User: Which surface of the target, a DUF3572 family protein from Alphaproteobacteria, does this nanobody cover?

Target: MDKDRAEIISINCLSFIAADEKYLAGYLNLTGTDIYQLKKNTENPDEMPSILASVLDYLMQNETYLIEFSEVYEVDPTDIQKARRLFPGADLF

Starting nanobody: QVQLQESGGGLVQAGGSLRLSCAASEHSSSINSMGWFRQAPGKEREFVAAIYVFVSRTYYADSVKGRFTISRDNAKRTQYLQMSSLKPEDTAVYYCAASRFGPRDPREEDPSYWGQGTQVTVSS

A model of the two together, with the target as the first chain:
Amino acid sequence: MDKDRAEIISINCLSFIAADEKYLAGYLNLTGTDIYQLKKNTENPDEMPSILASVLDYLMQNETYLIEFSEVYEVDPTDIQKARRLFPGADLF
Amino acid sequence: QVQLQESGGGLVQAGGSLRLSCAASEHSSSINSMGWFRQAPGKEREFVAAIYVFVSRTYYADSVKGRFTISRDNAKRTQYLQMSSLKPEDTAVYYCAASRFGPRDPREEDPSYWGQGTQVTVSS
């Protein structure tokens, strides 16, 4: 999977989470941040790769959310795992 | 259902500037990106620029990079295309579009919503 495809999938995942109050609250609690700080960090090129990694990890830990995302954005769930490998911390399992 | 309304097209001399606007009738949680495409007579529609709704990430076609700037006012659900240093080859109908996909996704060629188009004519 190339980096452009992985970025597209990951930003779609971020948008998917941000559009649902429950999904967003769960993500913010897991990562210990708030919506204001999250938006600010997505504008920082040094922070963006880690944010995208954490968003994919959040989605993959929640099978129901993963399936829903995959249907809405027409993405194969295995491609989400492949995309994760192109972001920081991928070799941690 | 989201409806897109373009404005700002017109006739301009080469080297001139125009600003296109596109307002959305409502918010939709299934929209991830908004952008602009253009179609000149006898040519296929081509990508111009796009911006993600949640993040301020932008993408441009190589032919407009450095001359065009896309931006968004989230409160107004409006996106803008500032066009500078216009050339006769920029003459086209410009379409606003909204999509679930990003500008480098192969499926971007079939956005969920399209505006009616606005004519931009650049005279030499």
């Amino acid at each position: 999977m190339d980096k452009d495809r992985a970025e597209i999938i990951s930003i779609n995942c971020l948008s998917f989470i941000a559009a649902d109050e429950k999904y967003l609250a769960g993500y913010l609690n897991l990562t210990g941040t708030d919506i204001y700080q999250l938006k600010k960090n997505t504008e920082n090129p040094d922070e963006m790769p880690s944010i995208l990694a954490s968003v994919l990890d959040y989605l993959m830990q929640n099978e129901t959310y993963l399936i829903e995302f995959s249907e809405v954005y027409e993405v194969d769930p295995t491609d989400i795992q492949k995309a994760r490998r192109l972001f920081p911390g991928a070799d941690l399992f | 259902q989201v409806q897109l309304q373009e404005s700002g097209g017109g006739l301009v001399q080469a080297g001139g500037s125009l600003r296109l606007s596109c307002a959305a009738s409502e918010h939709s949680s299934s929209i991830n990106s908004m952008g602009w495409f253009r179609q000149a007579p006898g040519k296929e529609r081509e990508f111009v620029a796009a911006i993600y709704v949640f993040v301020s990430r932008t993408y441009y076609a190589d032919s407009v990079k450095g001359r065009f700037t896309i931006s968004r006012d989230n409160a107004k659900r409006t996106q803008y295309l500032q066009m500078s240093s216009l050339k006769p080859e920029d003459t086209a109908v410009y379409y606003c579009a909204a999509s679930r996909f990003g500008p480098r996704d192969p499926r971007e060629e079939d956005p969920s919503y399209w505006g009616q188009g606005t004519q931009v004519t650049v005279s030499s």

Advisor: A largely helical face, with hydrophobic residues such as Ile8, Ile11 and Met48 flanked by charged ones. Numbering is sequential along each chain, without an antibody scheme. All structures and binding effects here are computed predictions, not measurements.

User: The binder's Tyr52, in CDR2, rests on target Ile11. Does Y52F improve affinity?

Advisor: Yes, predicted affinity improves, making this the current lead. Phe52 touches both Ile8 and Ile11, and losing the hydroxyl probably suits these hydrocarbon neighbours.

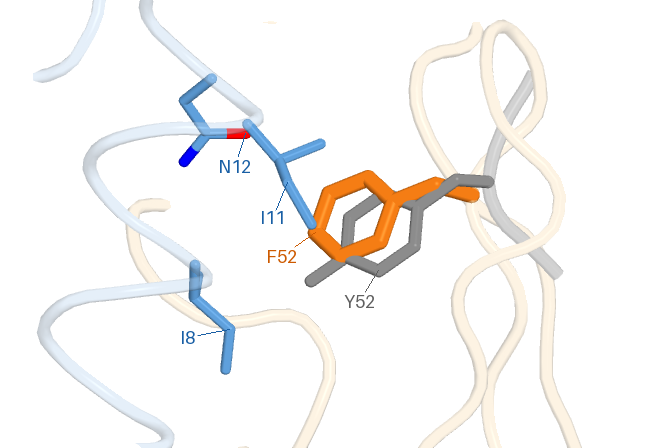
Y52F by target Ile8, Ile11 and Asn12, with the old side chain gray, the new orange and target residues blue. The close-ups each come from a single predicted structure, whose polar contacts are dashed; the description keeps to bonds found in a majority of the models.

User: Would I regret ordering F52G with S56N? Phe52 covers those isoleucines, while binder Ser56 has no steady contact.

Advisor: Probably; predicted binding gets far worse, and no reliable pose emerges. Losing the ring is a plausible cause, but the substitutions aren't separated.

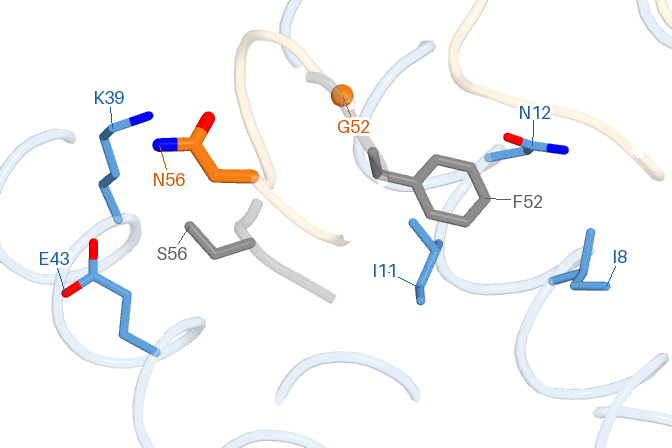
F52G and S56N with target Ile8, Ile11, Asn12, Lys39 and Glu43.

User: In CDR2, Tyr59 lies against target Asp4 and Ile8 and hydrogen-bonds to Glu7. Is the target held less tightly after Y59N?

Advisor: Yes, far less tightly in the prediction, with no dependable pose. Asparagine is probably too short to replace both ring and hydroxyl.

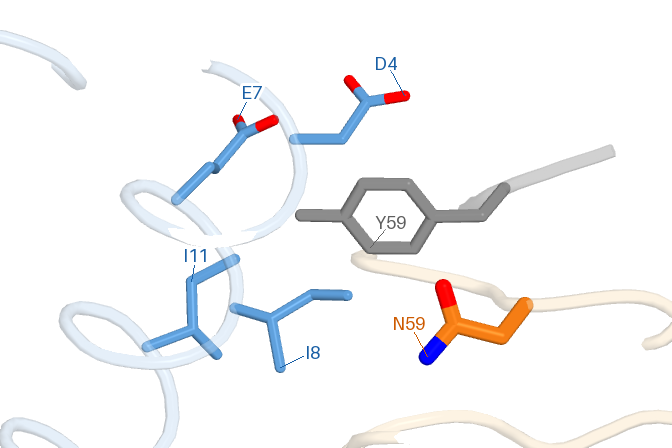
Y59N with target Asp4, Glu7, Ile8 and Ile11.

User: Does F52V, replacing the ring on target Ile8 and Ile11, weaken or strengthen the association?

Advisor: It is predicted to weaken it. Val52 reaches only Ile11. Binder Phe54 gains target Leu38, but Arg57 loses packing on Glu7, and Tyr59 loses Asp4 and its Glu7 hydrogen bond. The ring's bulk seems to support neighbouring contacts.

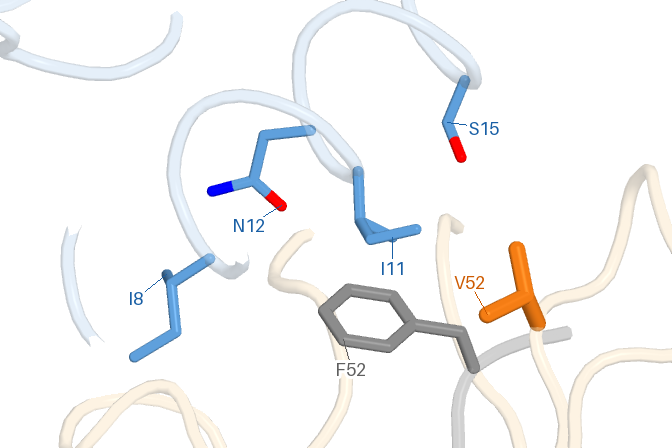
F52V with target Ile8, Ile11, Asn12 and Ser15.

User: Asp105, in CDR3, touches target Ile8. Does the binder attach better after D105S?

Advisor: No, it is expected to attach less well, and its placement becomes uncertain. The Ile8 contact alone hardly explains that.

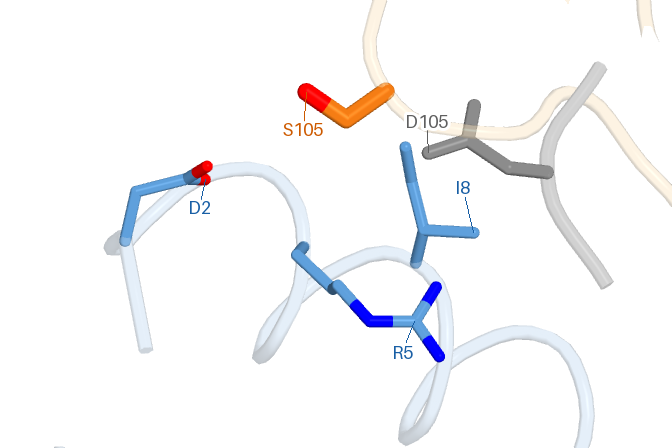
D105S laid onto the earlier pose, with target Asp2, Arg5 and Ile8.

User: Tyr59 contacts target Asp4, Glu7 and Ile8, while CDR3's Arg107 salt-bridges Asp4 and touches Ile8. Does Y59T with R107Q improve affinity?

Advisor: No, predicted affinity drops sharply, leaving no trustworthy pose. A ring and a positive charge disappear together, so either could be responsible.

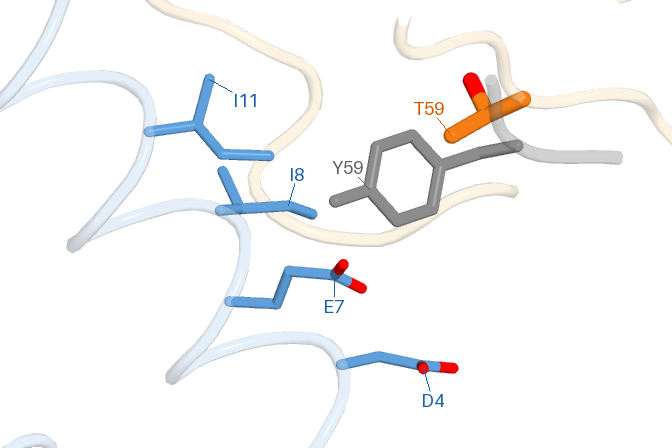
Y59T with target Asp4, Glu7, Ile8 and Ile11.

User: Would I regret R107N alone, at that contact with target Asp4 and Ile8?

Advisor: Probably; modelled binding gets worse. Asn107 makes no lasting contact and the binder shifts, with Phe54 leaving target Ile35 and Lys39, and Arg104 leaving Glu74. Arginine's reach and charge likely anchor the pose.

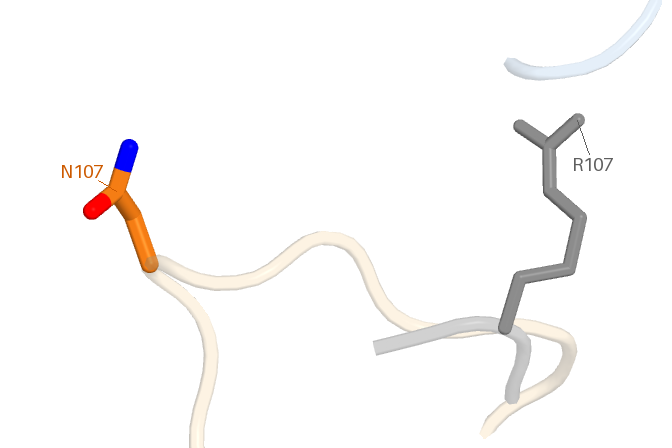
R107N with the old binder laid onto the new pose and no target residue close enough to draw.

User: Is the target bound less tightly after F52V with S56T? Phe52 sits on the two isoleucines, and Ser56 has no stable partner.

Advisor: Yes, far less tightly by prediction, with no convincing pose. Valine alone costs less, suggesting that Thr56 adds harm in this combination.

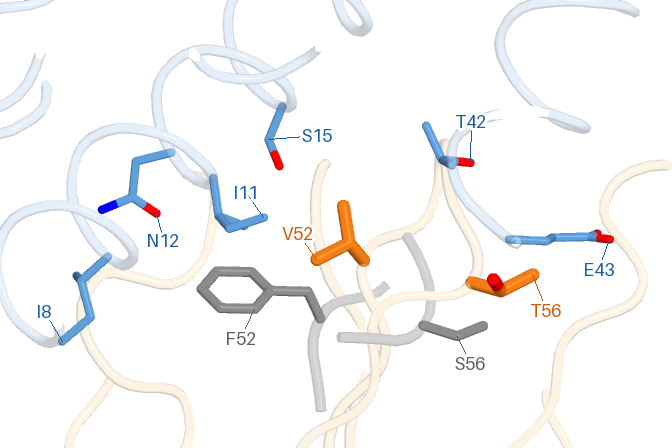
F52V and S56T with target Ile8, Ile11, Asn12, Ser15, Thr42 and Glu43.

User: In CDR3, Arg104 leans on target Tyr73, Glu74 and Val75 and makes a backbone hydrogen bond with Asn12. Does R104K weaken or strengthen the association?

Advisor: Neither, in the prediction. Lys104 keeps Tyr73, salt-bridges Glu74 and has a backbone hydrogen bond with Arg5 instead. Those exchanges may roughly cancel.

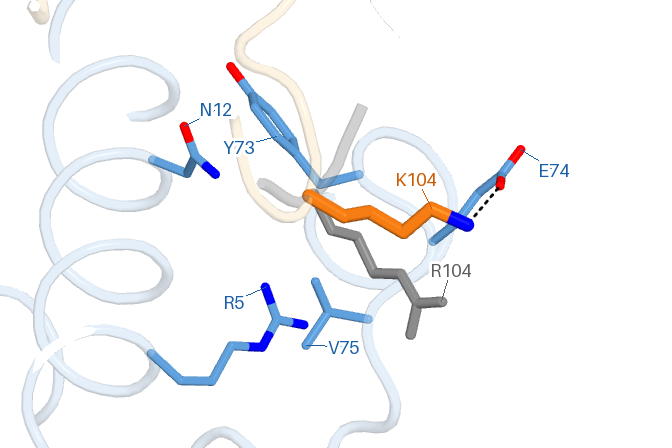
R104K with target Arg5, Asn12, Tyr73, Glu74 and Val75.

User: Does the binder attach better with S28I and R104G? Ser28, in CDR1, has no steady contact, and Arg104 has those just described.

Advisor: No, it is predicted to attach about as before. Ile28 finds no regular partner, and Gly104 retains only the backbone bond with Asn12. Arginine's side chain looks dispensable, unless Ile28 compensates.

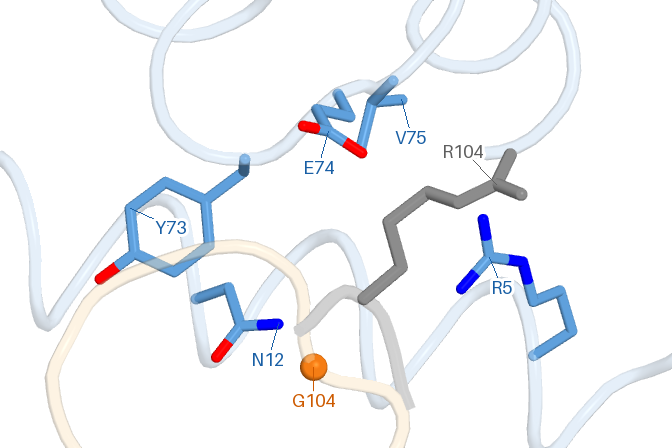
R104G with target Arg5, Asn12, Tyr73, Glu74 and Val75.

User: CDR3's Phe101 lies on target Ser15 and Tyr73. Does F101M improve affinity?

Advisor: No, computed affinity is steady. Met101 merely grazes Val72, so the ring's contacts probably contribute little.

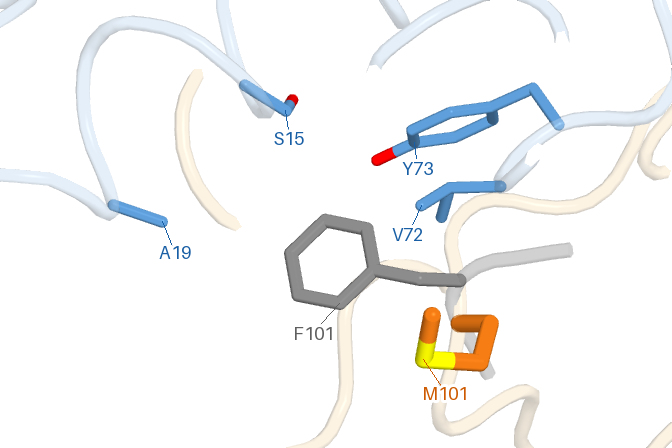
F101M with target Ser15, Ala19, Val72 and Tyr73.

User: Pro106, in CDR3, sits against target Ile8. Would I regret P106A?

Advisor: Probably; predicted binding worsens. Ala106 has no consistent contact, binder Asn32 loses its hydrogen bond to target Asn12, and Phe54 loses Ile35 and Lys39. Proline may supply both packing and loop rigidity.

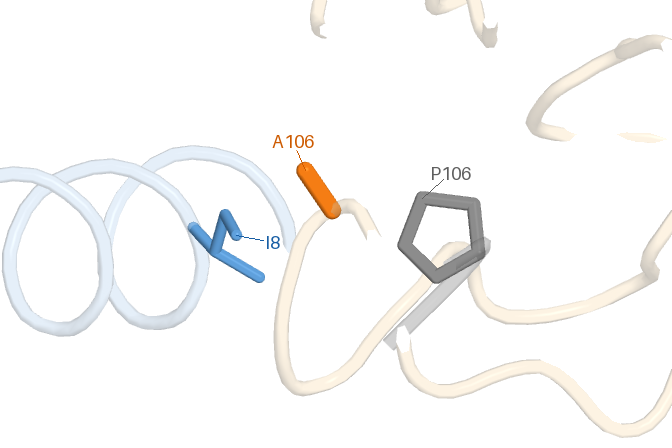
P106A with target Ile8, the old binder laid onto the new pose.

User: Back at Asp105, against target Ile8, does D105N loosen the hold?

Advisor: Yes, the predicted hold is far looser, and no credible pose remains. Asparagine is similar in size but neutral, like serine, so the negative charge likely matters.

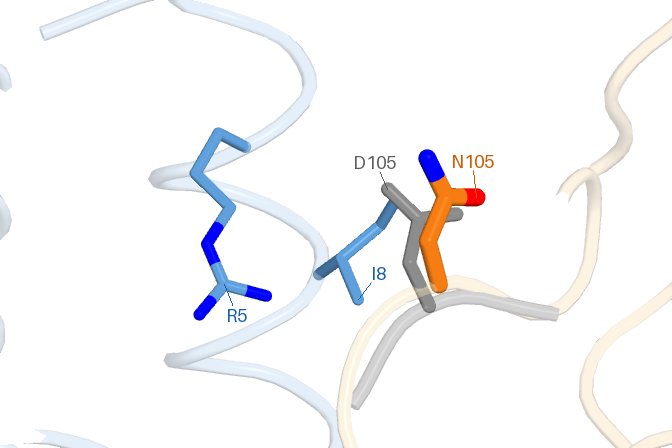
D105N with target Arg5 and Ile8.

User: CDR3's Pro103 only brushes target Asn12. Does P103S weaken or strengthen the association?

Advisor: It strengthens it greatly in the prediction and becomes the current lead. Ser103 makes a backbone hydrogen bond with Asn12, while Arg104 leaves target Glu74. Replacing proline frees a backbone NH and may let the loop settle closer.

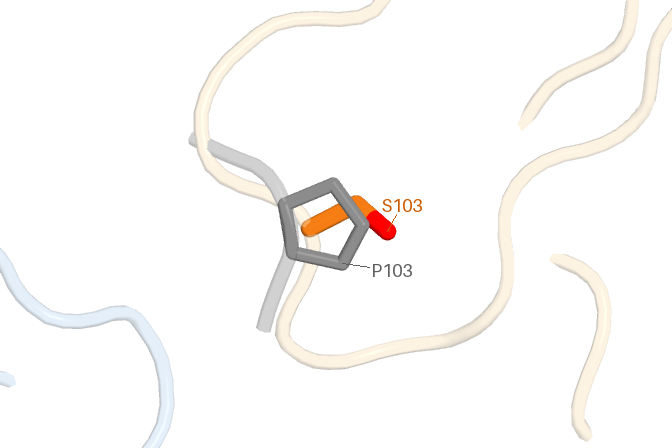
P103S, with no target residue close enough to draw.

User: Arg104 now rests against target Arg5, a like charge, with backbone hydrogen bonds to Arg5 and Asn12. Does the binder attach better after R104E?

Advisor: No, it is expected to attach less well. Glu104 keeps those contacts and adds a salt bridge to Arg5, so the contacts don't explain the loss.

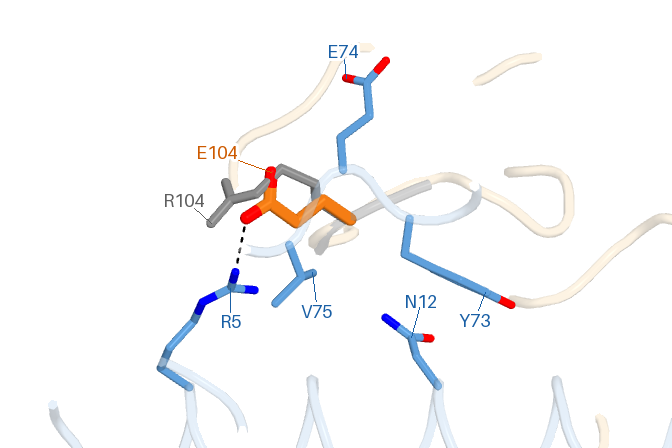
R104E with target Arg5, Asn12, Tyr73, Glu74 and Val75.

User: Val55, in CDR2, touches target Ile11, Thr42 and Met48, and Phe101 now touches Ser15. Does V55I with F101E improve affinity?

Advisor: Yes, predicted affinity improves, giving a new lead. Ile55 adds Leu14 to valine's contacts, and Glu101 lies on Tyr73. Binder Asn32 trades hydrogen bonds with Asn12 and Ser15 for one with Tyr73. Fuller hydrophobic packing may help, but neither substitution can be credited alone.

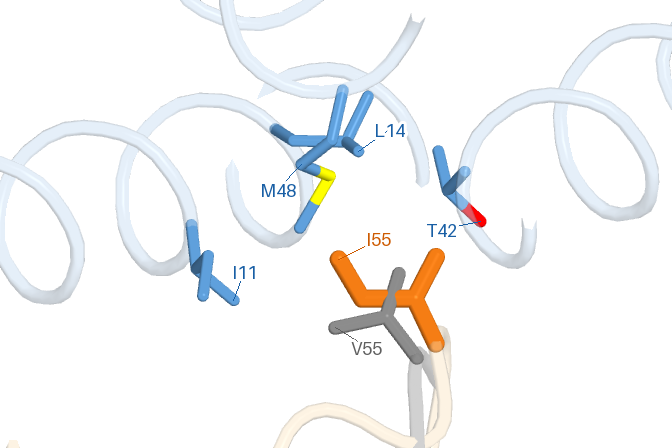
V55I with target Ile11, Leu14, Thr42 and Met48.

User: Which design comes out best, and what does this target want?

Advisor: The one carrying Y52F, V55I, F101E and P103S, predicted to bind far better than the start, with a confidently modelled interface.

Final nanobody: QVQLQESGGGLVQAGGSLRLSCAASEHSSSINSMGWFRQAPGKEREFVAAIFVFISRTYYADSVKGRFTISRDNAKRTQYLQMSSLKPEDTAVYYCAASREGSRDPREEDPSYWGQGTQVTVSS

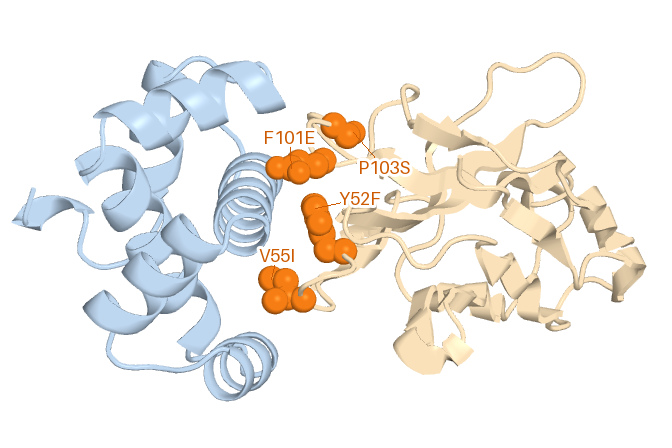
The final complex, with the target pale blue, the binder pale orange and changed side chains as orange spheres.

The predictions favor hydrophobic CDR2 side chains: Phe52 over target Ile8 and Ile11, Ile55 among Ile11, Leu14, Thr42 and Met48, and the unvaried Phe54 by Leu14, Ala18 and Ile35. Binder Tyr59 and Arg57 pair with target Glu7.

In CDR3 they favor Ser103 for its backbone bond with Asn12, Pro106 on Ile8, and complementary charges, with Asp105 now bridging target Arg5 and Arg107 bridging Asp4. Positions 101 and 104 are more forgiving. The changes to avoid, by these predictions, are shrinking 52, 59, 106 or 107, neutralizing 105, and putting glutamate at 104.